# Side-chain recognition between a nanobody and a Bacteroides PglD-domain protein

The surface covered by the nanobody consisted mostly of loops, where nonpolar side chains lay among exposed backbone groups and several charged residues. It belonged to a PglD N-terminal domain-containing protein from Bacteroides. All structures and changes in binding described here were predicted by computation, and none was checked by measurement.

Target sequence: MYQRSRKSMGEAKTALIGSGDFAEQVADLGRESEIEVVGMFDGNRPKGSLVAGIPVLGNDDDVEPMFKDGVFDAIFICIGYARFDLKQKLYERFVGKVPMATIIHPTAVINPSARIGQNVLISECAIISKDCIIEDNVSIMPAALLSHEAHIGKHCFIAGRTAMAGKVTIGERSFIGLNSSIRDHVTIGHDATVGMGSVVTKDVADFDTVFGNPAKSRNKTRNDMNNNVLNNLTLGG

Starting nanobody sequence: QLQLVESGGGLVQAGGSMRLSCAASRNVATFYSGWHRQAPGKQRELVAKILHRATDYADSVKGRFTISRDNTKNTVYLQMNSLKVEDTAVYYCAAAESWLSEPYWGQGTQVTVSS

Predicted starting complex, target first:
């Protein structure tokens, strides 16, 4: 059995919004970070049940009252790439009402000039270079490389081992698939999808899906791809 | 809803050292935290900031000042060494949930460096 030793006392007490596989990953990462996960909120699980040893405290309606009662210091929204609409809605519900933690793994390397929002996850071995901007509610998965002056819009999911060159801009609610490479100065629009292993050499339009090396538009939205036999093969992460 | 209280300022001779403290009313481990200063007749300027383990400093204080925090005490520190007369200012603690959030400010503590 692998045991995690505590590195710091006085960790921020954090409640997770969500209790699925992504929430379990966040809880595990949090054991090495400056947070203490004290509970989860999920209306689809029985109150008082345990997920990976962490109690379900209630549903979304219980978050603000329990924050006011001092049960936790901050929340973290654990909605991954399957429901960008829900990810955004939960953020909008709680922003300005309940503090949101930003969770950074100790092995991440972050240039001090970087500007990082709230409810951001920066996972193991990620590199955030000079003058990057990472807006609220962005998840950056293990070993992602963001070169200088990258700008990641709200609610994005940047899957593991993504490598982006300098001055890449990514619009809100966009998904960048596992092991993708993005050329310098590329603009990826909002609600865009980059399929896993893609080499993106040109701008990606809003709502578009691109795939391949070099990446080519599929002329389909994320929703269109969800209705396609190949859907399970186009989203890596 | 977050209160910040600075302490530790006062009079010090040039070349001396001083540590400022900023006590927060609740845990700020996941916040940007920082120190700003305002000299007489000048605009408030950033001195140092910290998020997680990433620290940054104004060029004028690099190598002399160190920002740190103690999450068990909800306290952010500024260690100031090799003080110069031009370091004389009111020092303000600031904290924010993100770099885009409206910061919370302390009331300030006076640091006076005499020649």
């Amino acid at each position: 059995m692998y045991q995690r030793s505590r590195k710091s006392m006085g960790e921020a007490k954090t409640a997770l919004i969500g209790s699925g596989d992504f929430a379990e990953q966040v809880a595990d990462l949090g054991r090495e970070s400056e947070i203490e996960v004290v509970g989860m909120f999920d209306g689809n699980r029985p109150k008082g049940s345990l997920v990976a040893g962490i109690p379900v405290l209630g549903n979304d309606d219980d978050v603000e009252p329990m924050f006011k009662d001092g049960v936790f210091d901050a929340i973290f929204i654990c909605i991954g790439y399957a429901r960008f609409d829900l990810k955004q809605k939960l953020y909008e519900r709680f922003v300005g009402k309940v503090p949101m933690a930003t969770i950074i793994h100790p092995t991440a390397v972050i240039n001090p000039s970087a500007r990082i929002g709230q409810n951001v996850l920066i996972s193991e071995c990620a590199i955030i270079s000079k003058d990057c901007i990472i807006e609220d509610n962005v998840s950056i998965m293990p070993a992602a490389l963001l070169s200088h002056e990258a700008h990641i819009g709200k609610h994005c999911f940047i899957a593991g081992r993504t490598a982006m060159a300098g001055k890449v801009t990514i619009g809100e609610r966009s998904f960048i698939g596992l092991n993708s490479s993005i050329r310098d100065h590329v603009t990826i629009g909002h609600d865009a999808t980059v399929g896993m292993g893609s080499v993106v050499t040109k701008d990606v339009a809003d709502f578009d899906t691109v795939f391949g090396n070099p990446a080519k538009s599929r002329n389909k939205t994320r929703n269109d791809m969800n209705n396609n036999v190949l859907n399970n093969l186009t989203l890596g992460g | 809803q977050l209160q910040l209280v600075e302490s530790g300022g006062g009079l010090v001779q040039a070349g001396g050292s001083m540590r400022l403290s900023c006590a927060a009313s609740r845990n700020v481990a996941t916040f940007y935290s920082g120190w700003h200063r305002q000299a007489p007749g000048k605009q408030r300027e950033l001195v140092a900031k910290i998020l997680h383990r990433a620290t940054d400093y104004a060029d004028s204080v690099k190598g002399r000042f160190t920002i740190s925090r103690d999450n068990t005490k909800n306290t952010v520190y500024l260690q100031m060494n090799s003080l110069k007369v031009e370091d004389t200012a009111v020092y303000y603690c600031a904290a924010a949930e993100s770099w885009l959030s409206e910061p919370y400010w302390g009331q300030g503590t006076q640091v006076t460096v005499s020649s």

Residues are numbered sequentially along each chain, without an antibody numbering scheme. The nanobody's three binding loops divided the site: CDR1 reached target Gly10, Ala12, Ala101 and Ile116, CDR2 lay against Ile104, Pro106, Pro112 and Ile116, and CDR3 covered Arg115 to Gln118 and Ile133. Every mutation was made in the nanobody, and each mutant was compared with the baseline, the best design up to that point.

## 1. Asn27 to Gln and Leu51 to Tyr

Asn27 in CDR1 hydrogen-bonded to the backbone of target Gly10 and rested on Ala12, while Leu51 in CDR2 lay against target Ile104 and Ile116. With both replaced, the prediction left the baseline as the better binder. Neither new side chain could be placed reliably, and the loss could not be assigned to the longer amide or the phenol ring separately.

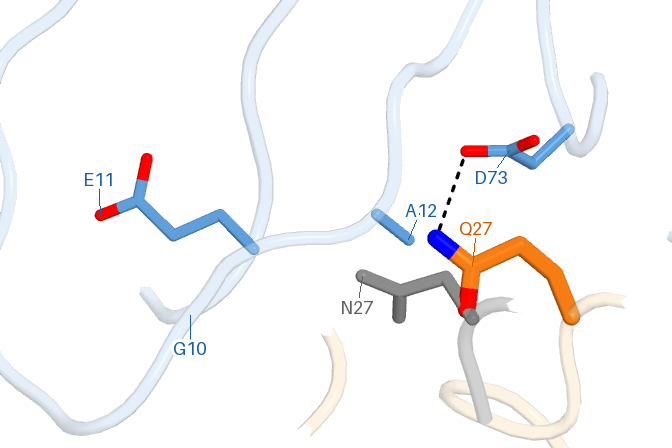
Asn27 to Gln, with the old side chain in gray, the new one in orange, and target Gly10, Glu11, Ala12 and Asp73 in blue. Here and below, any dashes link polar atoms that lie close in one sampled model; the text counts only contacts that most of the models share.

## 2. Asp56 to Ile

Asp56 in CDR2 leaned on target Pro112. According to the model, isoleucine likely diminished binding, and aspartate was retained. The mutant's geometry was uncertain, so the contacts did not explain why a nonpolar residue fared worse beside a proline ring.

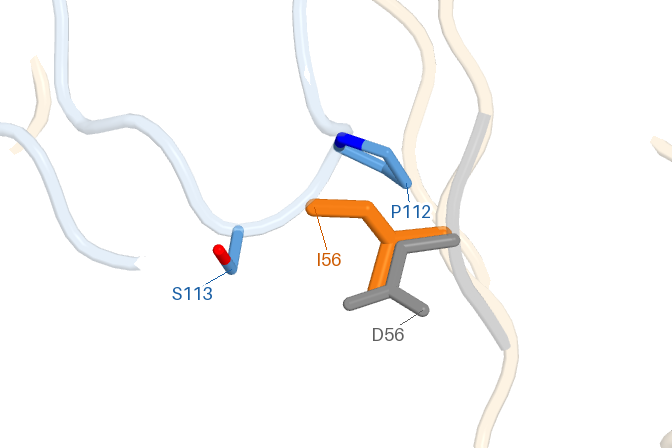
Asp56 to Ile near target Pro112 and Ser113, with the mutant laid onto the baseline's pose.

## 3. Arg26 to Tyr and Thr30 to Leu

In CDR1, Arg26 only grazed target Phe67, Asp73 and Pro99, whereas Thr30 sat against target Ala101. The double mutant's predicted affinity came out behind the baseline's, and both mutations were dropped. Neither residue had a dependable modelled position. Leucine may have been too bulky for the threonine's place, but the tyrosine could equally have been responsible.

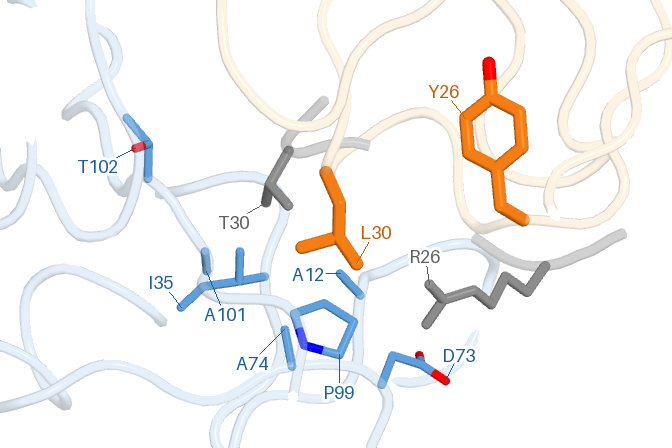
Arg26 to Tyr and Thr30 to Leu, with target residues including Ala12, Asp73, Pro99 and Ala101.

## 4. Thr55 to Leu

Thr55 in CDR2 made only glancing contact with target Pro112. With leucine in its place, the baseline was roughly matched in predicted binding and stayed unchanged. Leucine touched the proline just as lightly, suggesting a peripheral position. Nanobody His52 gained a hydrogen bond to the backbone of target Thr102, without evident benefit.

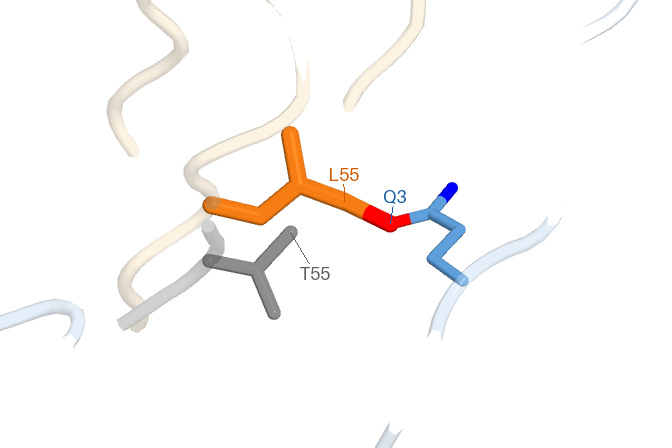
Thr55 to Leu, shown with target Gln3.

## 5. Arg53 to Lys

Arg53 in CDR2 lay against target Pro106 and hydrogen-bonded to its backbone. The model indicated that lysine likely had little effect on binding, and arginine was kept. The lysine's contacts could not be established, although another long, positively charged hydrogen-bond donor was a chemically plausible substitute.

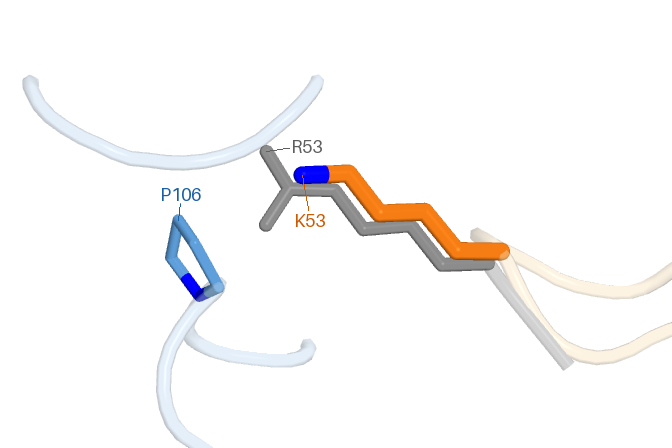
Arg53 to Lys beside target Pro106.

## 6. Asn27 to Thr

Asn27, which bonded to the backbone of target Gly10 and touched Ala12, was now changed alone. Set against the baseline, the threonine mutant came out behind in computed affinity and was set aside. Its placement was unresolved, but a short, branched side chain may have been unable to reproduce the amide's hydrogen bond.

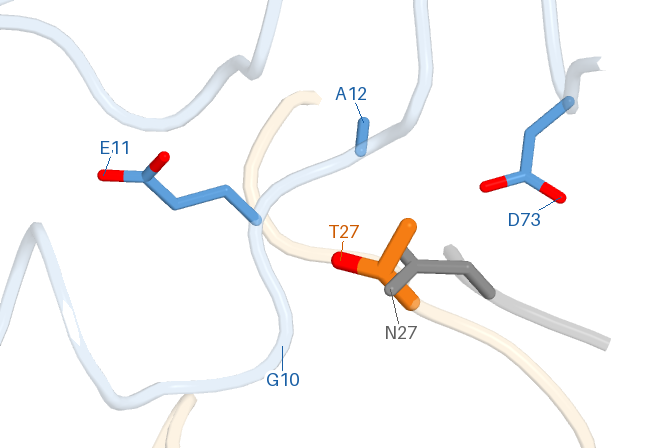
Asn27 to Thr near target Gly10, Glu11, Ala12 and Asp73.

## 7. Leu51 to Phe

Leu51 occupied the nonpolar patch formed by target Ile104 and Ile116. Once phenylalanine replaced it, the baseline was predicted to be outperformed, and the mutant became the new baseline.

The ring kept both isoleucine contacts and also reached target Thr102, whose backbone gained a hydrogen bond from nanobody His52. That bond had appeared in mutant 4 without an advantage, so fuller coverage of the patch was the likelier explanation. Tyrosine had been tried here only alongside a change at position 27, which prevented a direct comparison of the two rings.

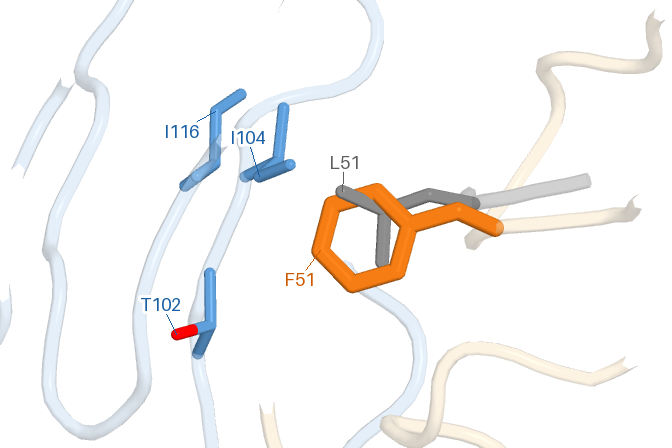
Leu51 to Phe among target Thr102, Ile104 and Ile116.

## 8. Tyr32 to Phe

Tyr32 in CDR1 hydrogen-bonded to the backbone of target Ile116. By the model's account, phenylalanine likely weakened binding, so tyrosine stayed. No trustworthy arrangement emerged for the new ring. Because the two residues differ only by a hydroxyl group, loss of its hydrogen bond was the simplest inference.

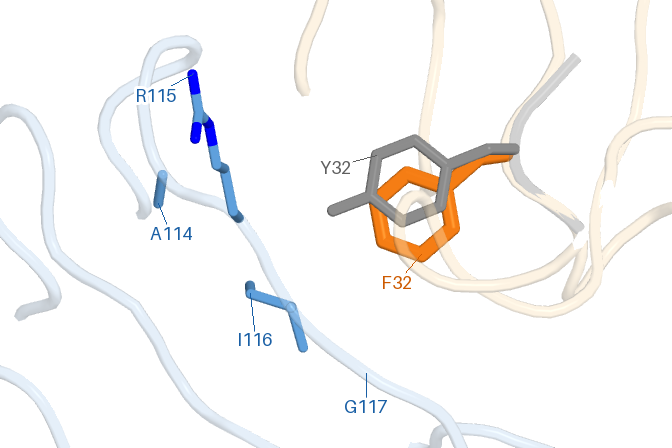
Tyr32 to Phe beside target Ala114, Arg115, Ile116 and Gly117.

## 9. Leu100 to Phe

Leu100 in CDR3 had no persistent contact with the target. The phenylalanine mutant's predicted affinity came out far ahead, and it became the baseline, now carrying Phe51 and Phe100.

The new ring lay against target Arg115, Ile116, Gly117 and Ile133. Glycine leaves the neighboring backbone accessible, while isoleucine and the stem of arginine offer hydrocarbon surface. A broad, flat ring probably covered this area in a way that leucine could not.

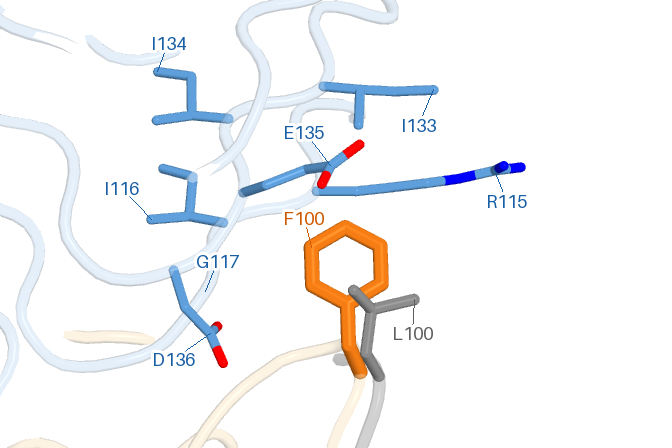
Leu100 to Phe, with target Arg115 to Gly117 and Ile133 to Asp136.

## 10. Ser98 to His

Ser98 in CDR3 nestled against target Gly117 and Gln118. With histidine there, the baseline was expected to be the better binder by a wide margin, and it was retained. The histidine could not be located with confidence. Serine's close approach to a glycine may have left too little room for an imidazole ring.

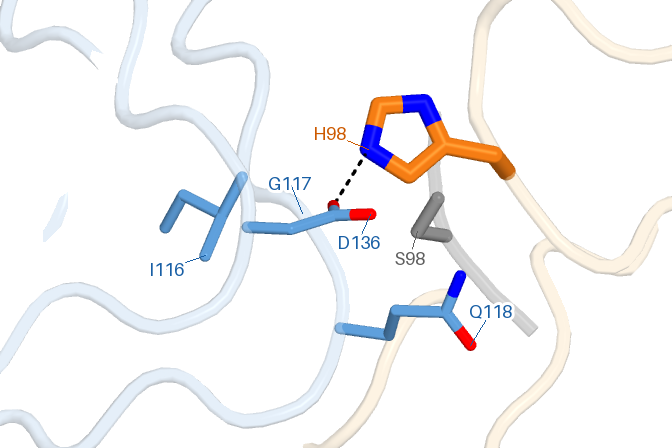
Ser98 to His near target Ile116, Gly117, Gln118 and Asp136.

## 11. Phe100 to Ile

Phe100 covered target Arg115, Ile116, Gly117 and Ile133. The model suggested that isoleucine greatly diminished binding, and the ring was kept. Isoleucine made no lasting contact, and hydrogen bonds from nanobody Tyr32 and Lys49 to the backbones of target Ala114 and Pro112, respectively, disappeared. As with leucine, hydrophobicity seemed insufficient without the ring's reach and shape.

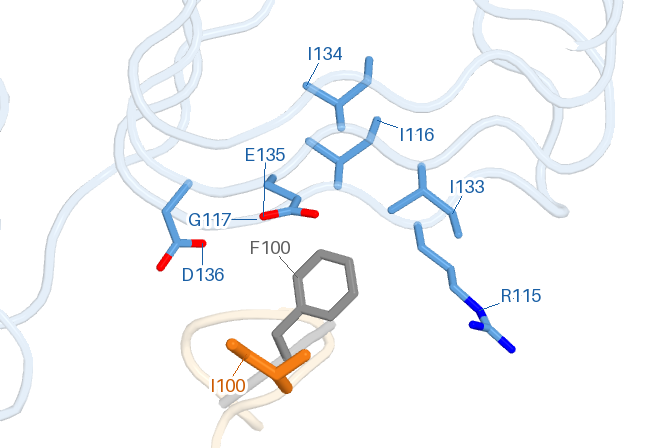
Phe100 to Ile, with target residues including Arg115, Ile116, Gly117 and Ile133.

## 12. Asn27 to Leu

In this baseline, Asn27 bonded to the backbone of target Gly10 and touched Ala12 and Asp73. The leucine mutant fell far behind in computed affinity and was not carried forward.

Leucine rested on target Glu11 and Ala12 without the hydrogen bond. Elsewhere, nanobody Thr30 and Phe31 parted from target Ala101 and Pro99, and nanobody Lys49 lost its bond to target Pro112. Nanobody Ala54 newly touched that proline and Asn71 bonded to target Glu34, apparently without compensating. Since leucine resembles asparagine in shape, the missing polar group was the probable cause.

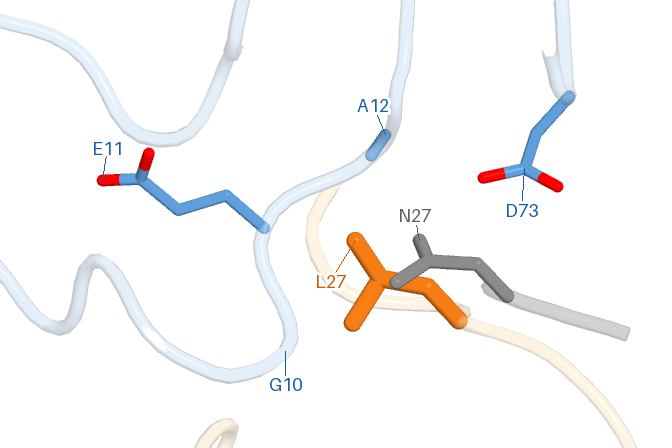
Asn27 to Leu beside target Gly10, Glu11, Ala12 and Asp73.

## 13. Asn27 to Asp

The amide of Asn27, still engaged with target Gly10, Ala12 and Asp73, was exchanged for a carboxylate. This left the baseline much the better binder in the prediction, so asparagine remained.

Aspartate touched target Ala12 and bonded to its backbone in place of Gly10's, while nanobody Phe31 lost contact with target Pro99. The new negative charge also lay close to target Asp73. Repulsion probably added to the cost of losing the amide's hydrogen-bond donor.

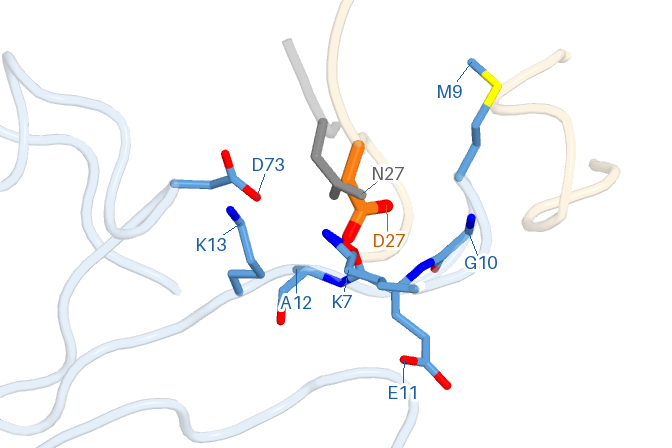
Asn27 to Asp, with target residues including Gly10, Ala12, Lys13 and Asp73.

## 14. Thr55 to Lys and Glu97 to Leu

Thr55 skimmed target Pro112, and Glu97 in CDR3 rested on target Pro99. According to the model, the pair of mutations likely enhanced binding, and both entered the baseline.

Lys55 remained at the fringe of target Pro112, whereas Leu97 contacted both Pro99 and Gln118 of the target. Nanobody Asn27 and Phe31 gave up contacts with target Asp73 and Pro99, respectively. Replacing a carboxylate with hydrocarbon beside a proline could have lowered the cost of shedding water, but neither mutation was tested alone, so the gain belonged to the pair.

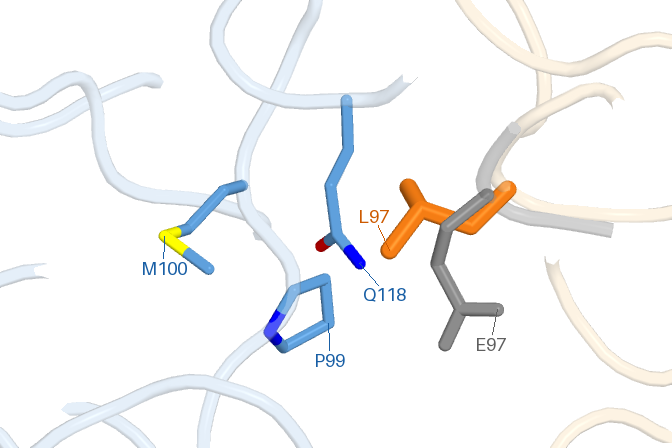
Glu97 to Leu near target Pro99, Met100 and Gln118.

## 15. Arg53 to Gly and Phe100 to Leu

Arg53 held target Pro106 through packing and a backbone hydrogen bond, and Phe100 spanned target Arg115 to Gly117 and Ile133. The double mutant's predicted affinity came out far behind, leaving the baseline in place.

Gly53 merely brushed target Glu34, and Leu100 again found no stable partner. Target Glu34 gained a salt bridge with nanobody framework residue Arg69 but lost a hydrogen bond with nanobody His52. Mutant 9 suggested that removing the ring could account for much of the decline, although the glycine's share remained unknown.

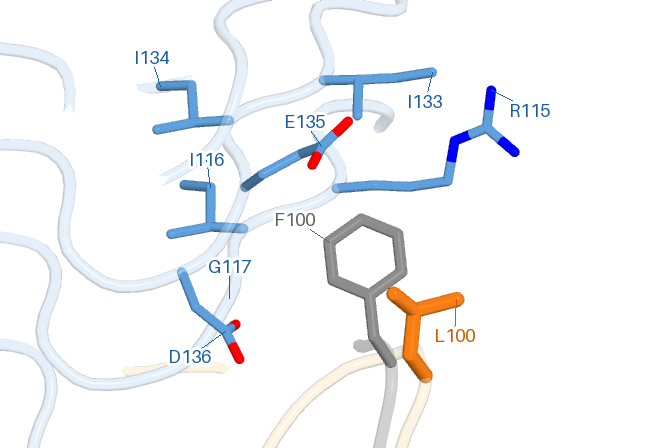
Phe100 to Leu, with target Arg115 to Gly117 and Ile133 to Asp136.

## 16. Thr30 to Val

Thr30 in CDR1 sat against target Ala101. With valine substituted, the baseline was predicted to be by far the better binder and was kept.

Valine had no consistent contact, and the nanobody shifted on the target. Its Phe31 moved onto target Thr102, Ile104 and Ile116, its Phe51 left Thr102 and Ile104, and its Asn27 lost packing against target Ala12. As valine and threonine are nearly the same size, the hydroxyl may have helped position the loop, though no hydrogen bond to the target supported that reading.

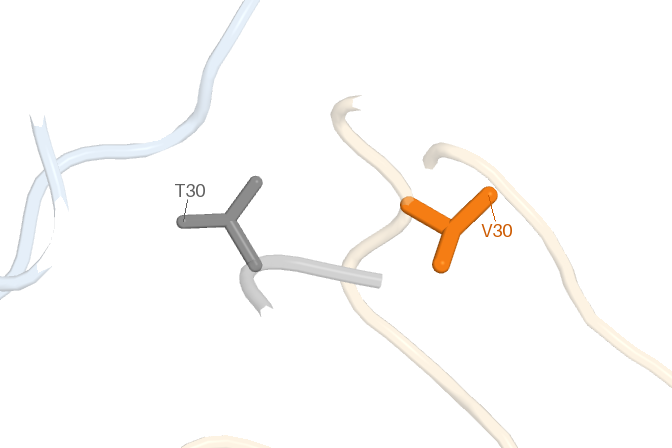
Thr30 to Val, with the baseline nanobody laid onto the new pose and no target residue close enough to be drawn.

## The preferred design and the target's requirements

Mutant 14 ranked highest overall, with a confidently modelled interface and far better predicted binding than the starting nanobody. It carried Leu51 to Phe, Thr55 to Lys, Glu97 to Leu and Leu100 to Phe.

Final nanobody sequence: QLQLVESGGGLVQAGGSMRLSCAASRNVATFYSGWHRQAPGKQRELVAKIFHRAKDYADSVKGRFTISRDNTKNTVYLQMNSLKVEDTAVYYCAAALSWFSEPYWGQGTQVTVSS

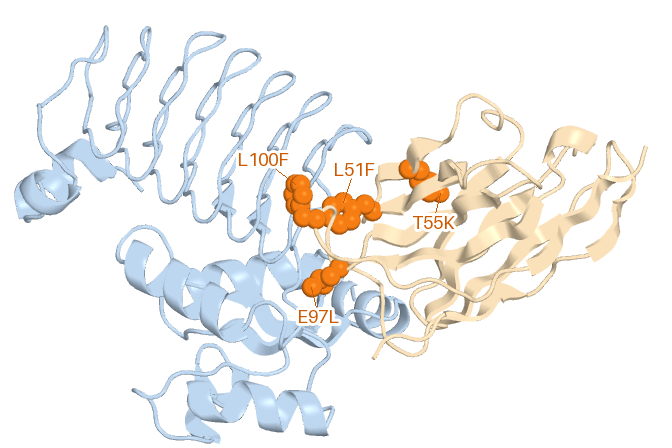
The whole final complex, with the target in pale blue, the nanobody in pale orange, and side chains that differ from the start as orange spheres.

The predictions favored aromatic rings on two patches: nanobody Phe51 over target Thr102, Ile104 and Ile116, and especially nanobody Phe100 over target Arg115 to Gly117 and Ile133. They also favored leucine at position 97, against target Pro99 and Gln118, when paired with lysine at the peripheral position 55.

Around these patches, the predictions preferred polar side chains that met the target's exposed backbone, notably the amide of Asn27 at target Gly10 and the hydroxyl of Tyr32 at target Ala114 and Ile116. Small hydroxyl-bearing residues were preferred at nanobody positions 30 and 98, and aspartate at 56, while 53 accepted arginine or lysine. The changes to avoid, on this computed evidence, were aliphatic residues at 100, bulk at 98, replacement of Asn27 (including a negative charge beside target Asp73), and removal of the polar groups at 30, 32 and 56.